# A helical minibinder against a Clostridium monooxygenase family protein

The starting design was an 88-residue, four-helix minibinder, modelled against an antibiotic biosynthesis monooxygenase family protein from Clostridium.

Target sequence: MFVVIVKNKVKVEGKEEYIDVSRKFASDMTKVDGCIDAKVLVSNQEEDVVLNYELWESEEVFKKYDGSVFLKYKPELREYFIGNITETFEV

Starting design: NSESEKYERAFKEIFRNAKEGLEEFRDNPSAKKIINKLDRLLGNEYSEKQLMTAFVEVMRSLLKLSEELGEKVEEIMDAMFEGLRSLY

A model of the two together, with the target as the first chain:
């Protein structure tokens, strides 16, 4: 199994909306073929950090994802988006 | 505005890099169709929403091409989504 963690740095004044929309994004991601689970992780240590967690059947399946669910939700949040780093893991 | 131009340029950079990756397959008819689509996207002005729709359409075309050409096309798709993910 393949894990993708996107660490988003966000404007604190928009954090509540960022989390709410990100949870809708995660919910719809669980419907994507080969996406086993998706969650929003809110940092207990960094006030301006919200993570997107995704569990995929494999790296190969993840690489074939077309981005349609991402584009449904994430552009709405650009006002509060500062930047991100993506890390991947084998499980 | 300048924000809209920023996103248009970012999408076009993603499309340009995808086209460059496909050049080695230019003799394949299916790859050629995708290259021609990318040329049209690069040569015209589009709204951000139009470029988002085009992104998904290109990815789906590449998925079909990957059934024929395998890992090298999958790496192009991966790079495209990585670029997109950094924008939002």

Binder helix 3 ran along target K64, D66, S68, L71 and P75. Helix 4 lay beside it, facing the target's aromatic F62, Y65 and F70, while helix 1 reached target R78.

All structures were computed, and binding was judged by a model's score for the interface, without experiment. Each trial altered the best design so far, called the baseline.

## Helix 4 beside target F70

The first trial, L84→M, changed a binder leucine that rested on target F70 and L71. The modelled interaction became much weaker. Methionine kept only F70, and binder E74 lost its contacts with target K64. The site probably favored the branched shape of leucine over a longer, flexible chain.

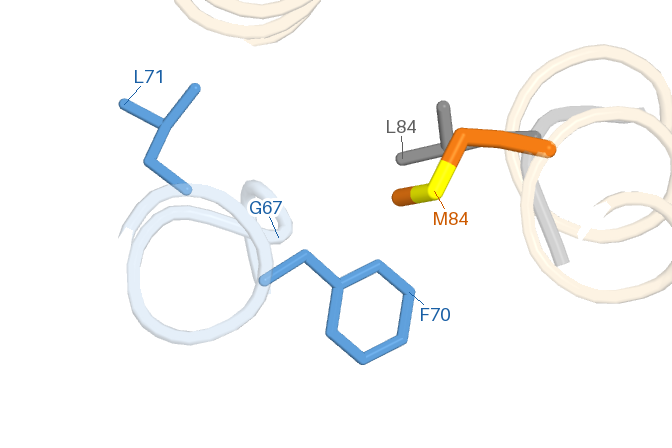
L84→M beside target G67, F70 and L71, with the old side chain gray, the new one orange and target residues blue. In every panel, a dashed line is a polar contact in that particular model; the description keeps to bonds found in a majority of the models.

E3→Q + F81→V + L84→I came next. Binder E3 grazed target R78, while binder F81 lay against target F62, Y65, G67 and F70, next to the L84 site. This variant was far inferior by the score and had no reliable docked position. Two β-branched residues may have fitted helix 4 poorly, though no replacement could be blamed individually.

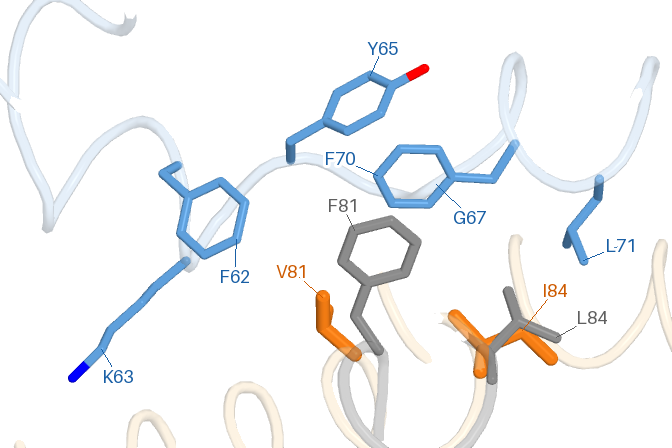
F81→V and L84→I near target F62, Y65, F70 and L71.

## The edge at target R78

Y7→F removed the hydroxyl from a binder tyrosine that leaned on target R78. The result was expected to be a much weaker binder. Phenylalanine still touched R78, so the contacts did not explain the loss.

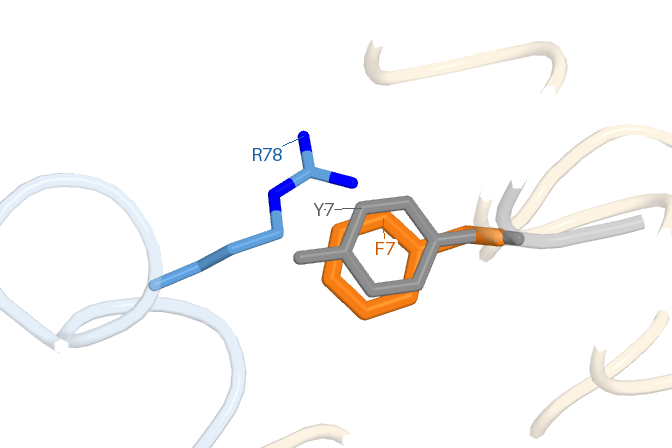
Y7→F next to target R78.

Binder E48, which formed a salt bridge with the same arginine, was tested with E48→V. Again the modelled interaction weakened sharply. The binder docked differently, with valine against target F89, suggesting that the charge pair had helped fix its orientation. The starting design remained the baseline.

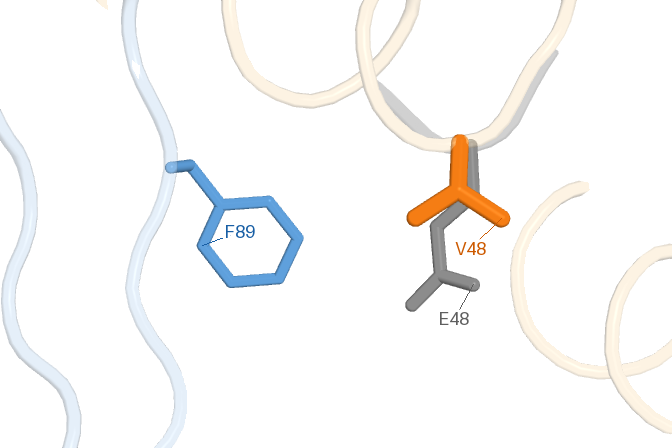
E48→V and target F89, with the two binders superimposed.

## The aromatic patch and its lysine rim

E74→L + F81→I + R85→Y reworked helix 4. Binder E74 paired with target K64 but lay near the like charge of target E60, and binder F81 covered the aromatic patch. Binder R85 touched target V6, F70 and T86, hydrogen bonding to T86 and, through the backbone, to N84.

The variant was superior by the score and became the baseline. Y85 packed against target V6, E54, F62, Y65 and F70, added a hydrogen bond to E54 and kept the N84 link. I81 retained target F62 and Y65, L74 met target K63, and binder E71 gained a salt bridge to that lysine. Plausibly, the smaller isoleucine made room for tyrosine among the rings while leucine relieved charge repulsion, but their contributions were not separated.

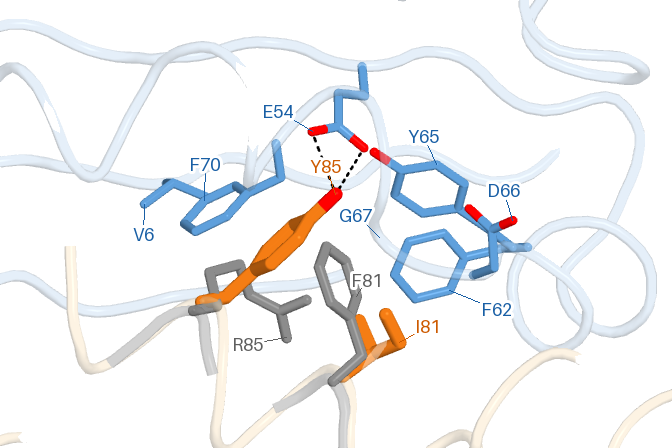
R85→Y and F81→I among target V6, E54, F62, Y65 and F70.

In F55→E + M77→Q + L84→M, the outgoing binder residues touched target L71, K64 and the F70/L71 pair, respectively. A far weaker binder was predicted. E55 made no lasting contact, Q77 hydrogen bonded to the backbone of target Y65, and M84 lay on target G67 and F70. A charge probably suited the nonpolar surface at L71 badly, and L84→M had already been costly alone.

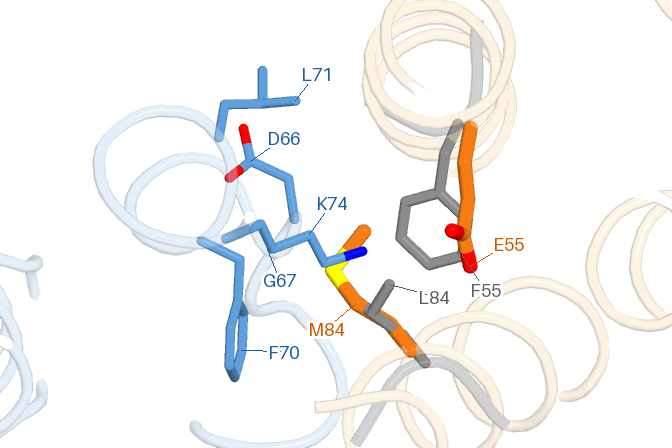
L84→M and F55→E around target G67, F70 and L71.

E71→R + L84→A + L87→V altered the binder's salt-bridge partner for target K63, the leucine on target F70 and L71, and a leucine that brushed target F81. The modelled interaction was much weaker, and its geometry uncertain. Alanine may have left a gap while arginine faced a like charge. The baseline was kept.

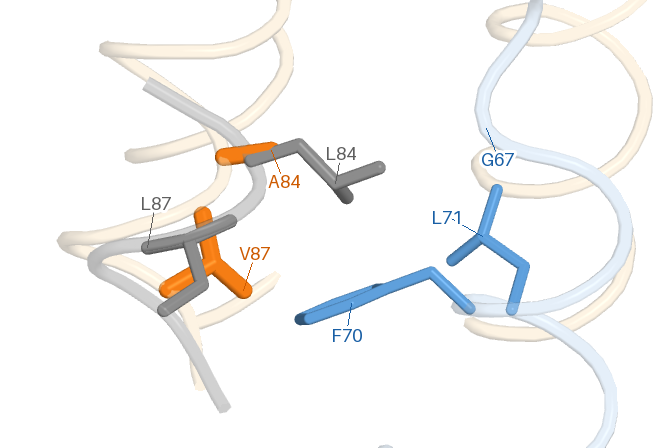
L84→A and L87→V, overlaid on the baseline's pose near target G67, F70 and L71.

D78→G removed a binder side chain that packed against target K63. This design was expected to be a stronger binder and was carried forward as the baseline. Glycine only skimmed K63, and binder E71 lost its salt bridge, but binder V56, L74 and Y85 picked up target D66, E60 and V4, respectively. Although glycine usually destabilizes helices, the space it freed may have let the binder settle more snugly.

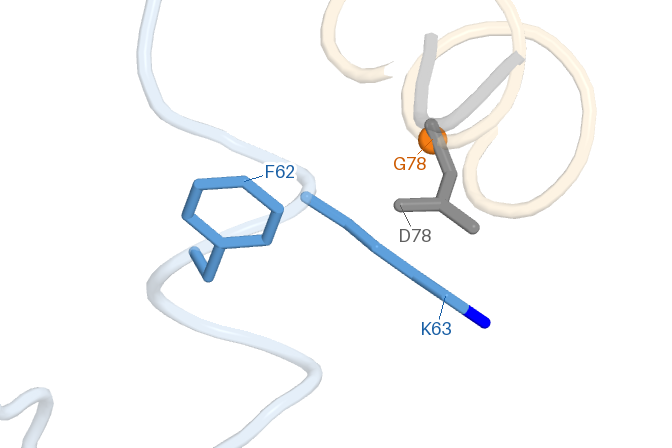
D78→G beside target F62 and K63.

## The flanks and the outer surface

M52→E + L63→S + M77→Q put polar residues where binder M52 touched target L71 and P75, and binder L63 and M77 touched target K64. The modelled interaction was essentially unchanged. E52 and Q77 kept those partners, and S63 hydrogen bonded to the K64 backbone. These positions were probably exposed enough to accept polar groups.

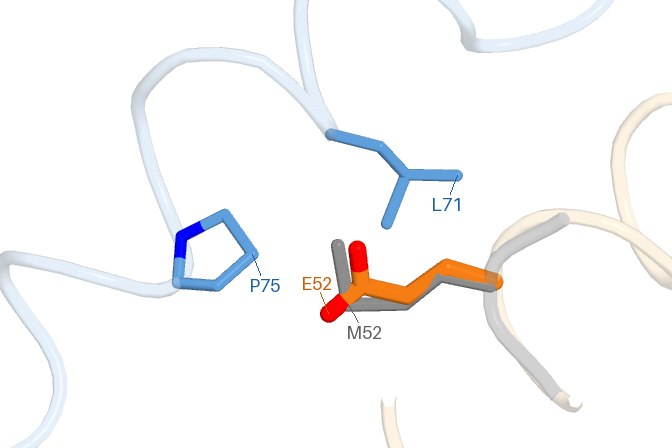
M52→E near target L71 and P75.

E8→K + E20→K + R40→E reversed the charges of binder residues with no persistent target contact. By the score, the variant was level with the baseline. The new side chains also stayed clear of the target, which likely explained the tolerance.

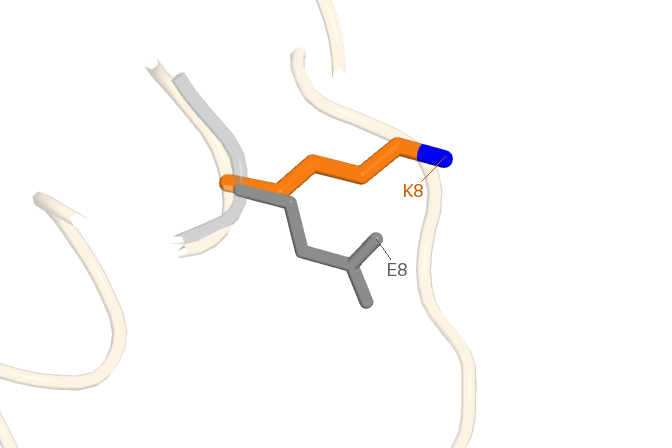
E8→K, with no target residue close enough to draw.

E67→D shortened a noncontacting acid in binder helix 3. Predicted binding was about the same, and the aspartate likewise found no partner.

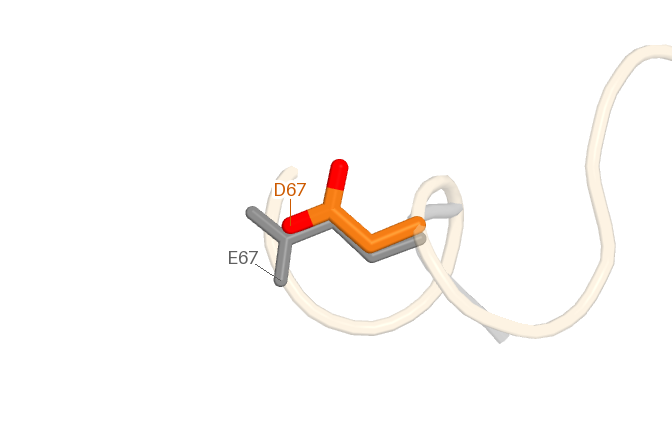
E67→D, with no target residue in range.

M77→Q was then tried alone, at the binder methionine resting on target K64. It was expected to bind about as well as the baseline. Glutamine only brushed target K63 and K64, and contacts shifted elsewhere, with binder F55 and L84 leaving target L71 and binder M52 gaining target F70. The methionine's contact therefore seemed dispensable.

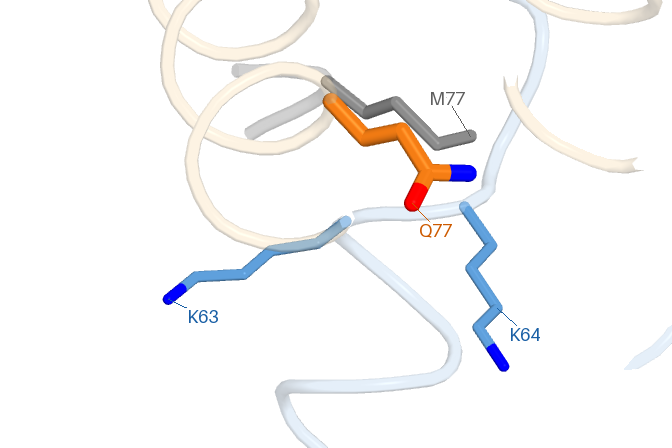
M77→Q alongside target K63 and K64.

E48→Y + L74→F + M77→L changed the binder's partner for target R78, the leucine on target E60 and K64, and that same methionine. The design was greatly inferior by the score, and no dependable pose emerged. Loss of the R78 salt bridge would fit the earlier E48→V result, though crowding by phenylalanine was also possible.

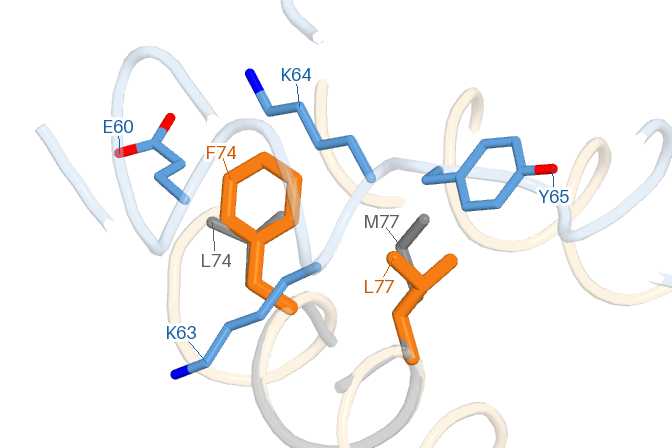
L74→F and M77→L, overlaid on the baseline's pose near target E60, K63, K64 and Y65.

In G43→N + M59→Q + S86→N, binder G43 had no steady partner, M59 lay on target D66, and S86 grazed target F81 and N84. The modelled interaction hardly moved. N43 stayed free, Q59 kept D66 and hydrogen bonded to the backbone of target K63 and Y65, and N86 bonded to target T86. Such peripheral bonds may merely have replaced bonds to water.

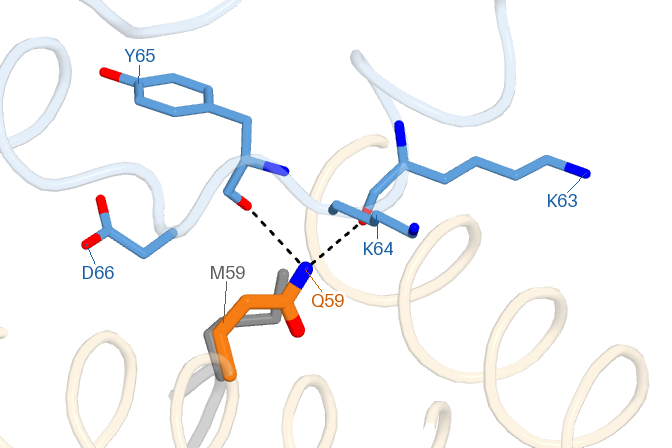
M59→Q near target K63, K64, Y65 and D66.

N17→K added a charge to binder helix 1 at a position without target contacts. The score showed no real difference, and the lysine also stayed out of the interface. None of these flank or surface variants displaced the baseline.

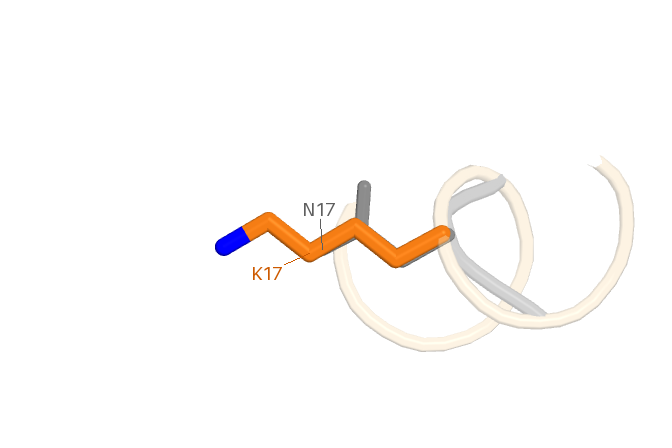
N17→K, with no target residue near enough to show.

## The binder's tyrosines and a connecting loop

Y7→D + Y85→M + Y88→W replaced the binder rings on target R78, in the aromatic patch, and across target F70, K74, P75 and R78, respectively. The variant was expected to be a far weaker binder. D7 formed salt bridges with target K74 and R78, but M85 lacked the contacts with target E54 and Y65. W88 left target P75 and R78 and reached target F25 and L77. The new contacts apparently could not make up for the tyrosines' fit, although no single cause was isolated.

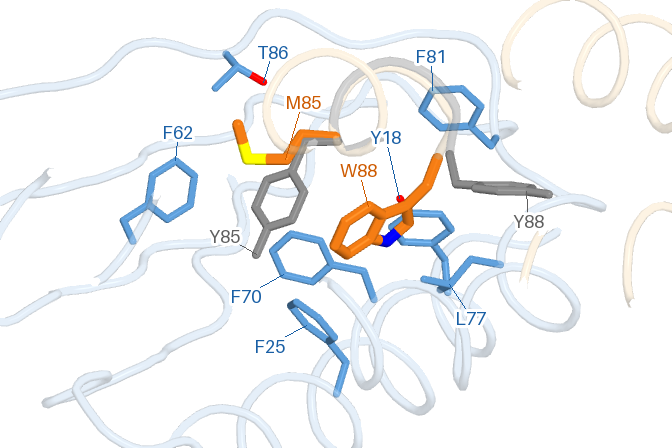
Y85→M and Y88→W among target F25, F62, F70, L77 and T86.

R26→K exchanged basic residues in a binder loop that had no steady hold on the target. The modelled interaction was comparable, with lysine equally uninvolved, and the baseline stood.

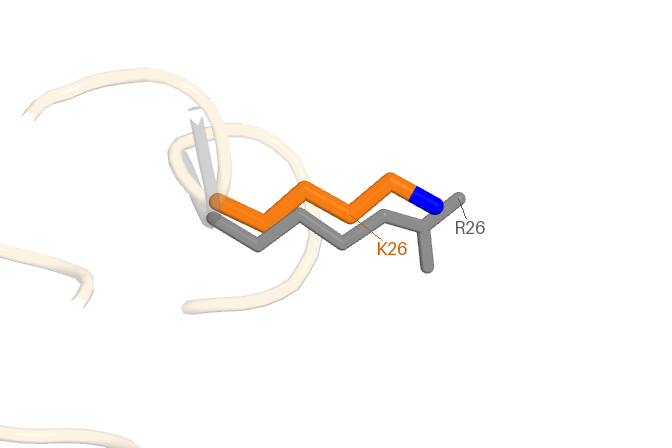
R26→K, with no target residue close enough to appear.

## What the target favored

The best design carried E74→L + D78→G + F81→I + R85→Y. It was superior to the start by the score, and its interface was predicted with confidence.

Final design: NSESEKYERAFKEIFRNAKEGLEEFRDNPSAKKIINKLDRLLGNEYSEKQLMTAFVEVMRSLLKLSEELGEKVLEIMGAMIEGLYSLY

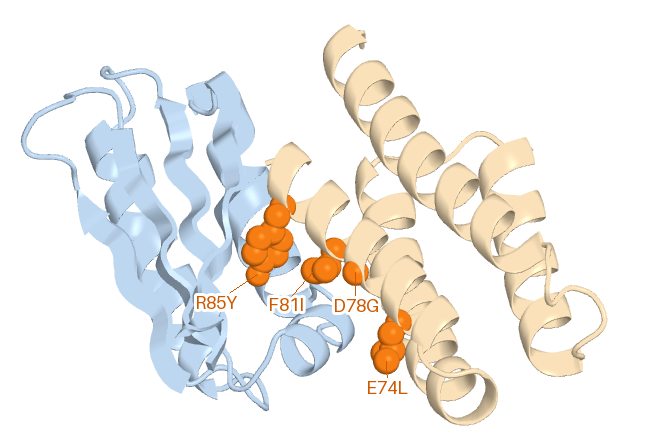
The whole final complex, with the target pale blue, the binder pale orange and side chains that differ from the start as orange spheres.

The predictions favored a close fit between helix 4 and target F62, Y65 and F70. That meant leucine at binder position 84, and a tyrosine at 85 able to hydrogen bond to target E54, introduced together with I81 and L74. Glycine was preferred to aspartate at binder position 78, beside target K63. At the other edge, the predictions favored keeping binder Y7 and E48 against target R78. Binder F55 and Y88 also seemed worth retaining, though they were changed only in combinations.

Binder positions 52, 59, 63 and 77 accepted polar residues, and the outer surface tolerated charge changes, neither with any predicted gain. The changes to avoid were replacing binder L84, removing the acid at 48 or the hydroxyl at 7, and giving up the interface tyrosines in exchange for added salt bridges or bulk.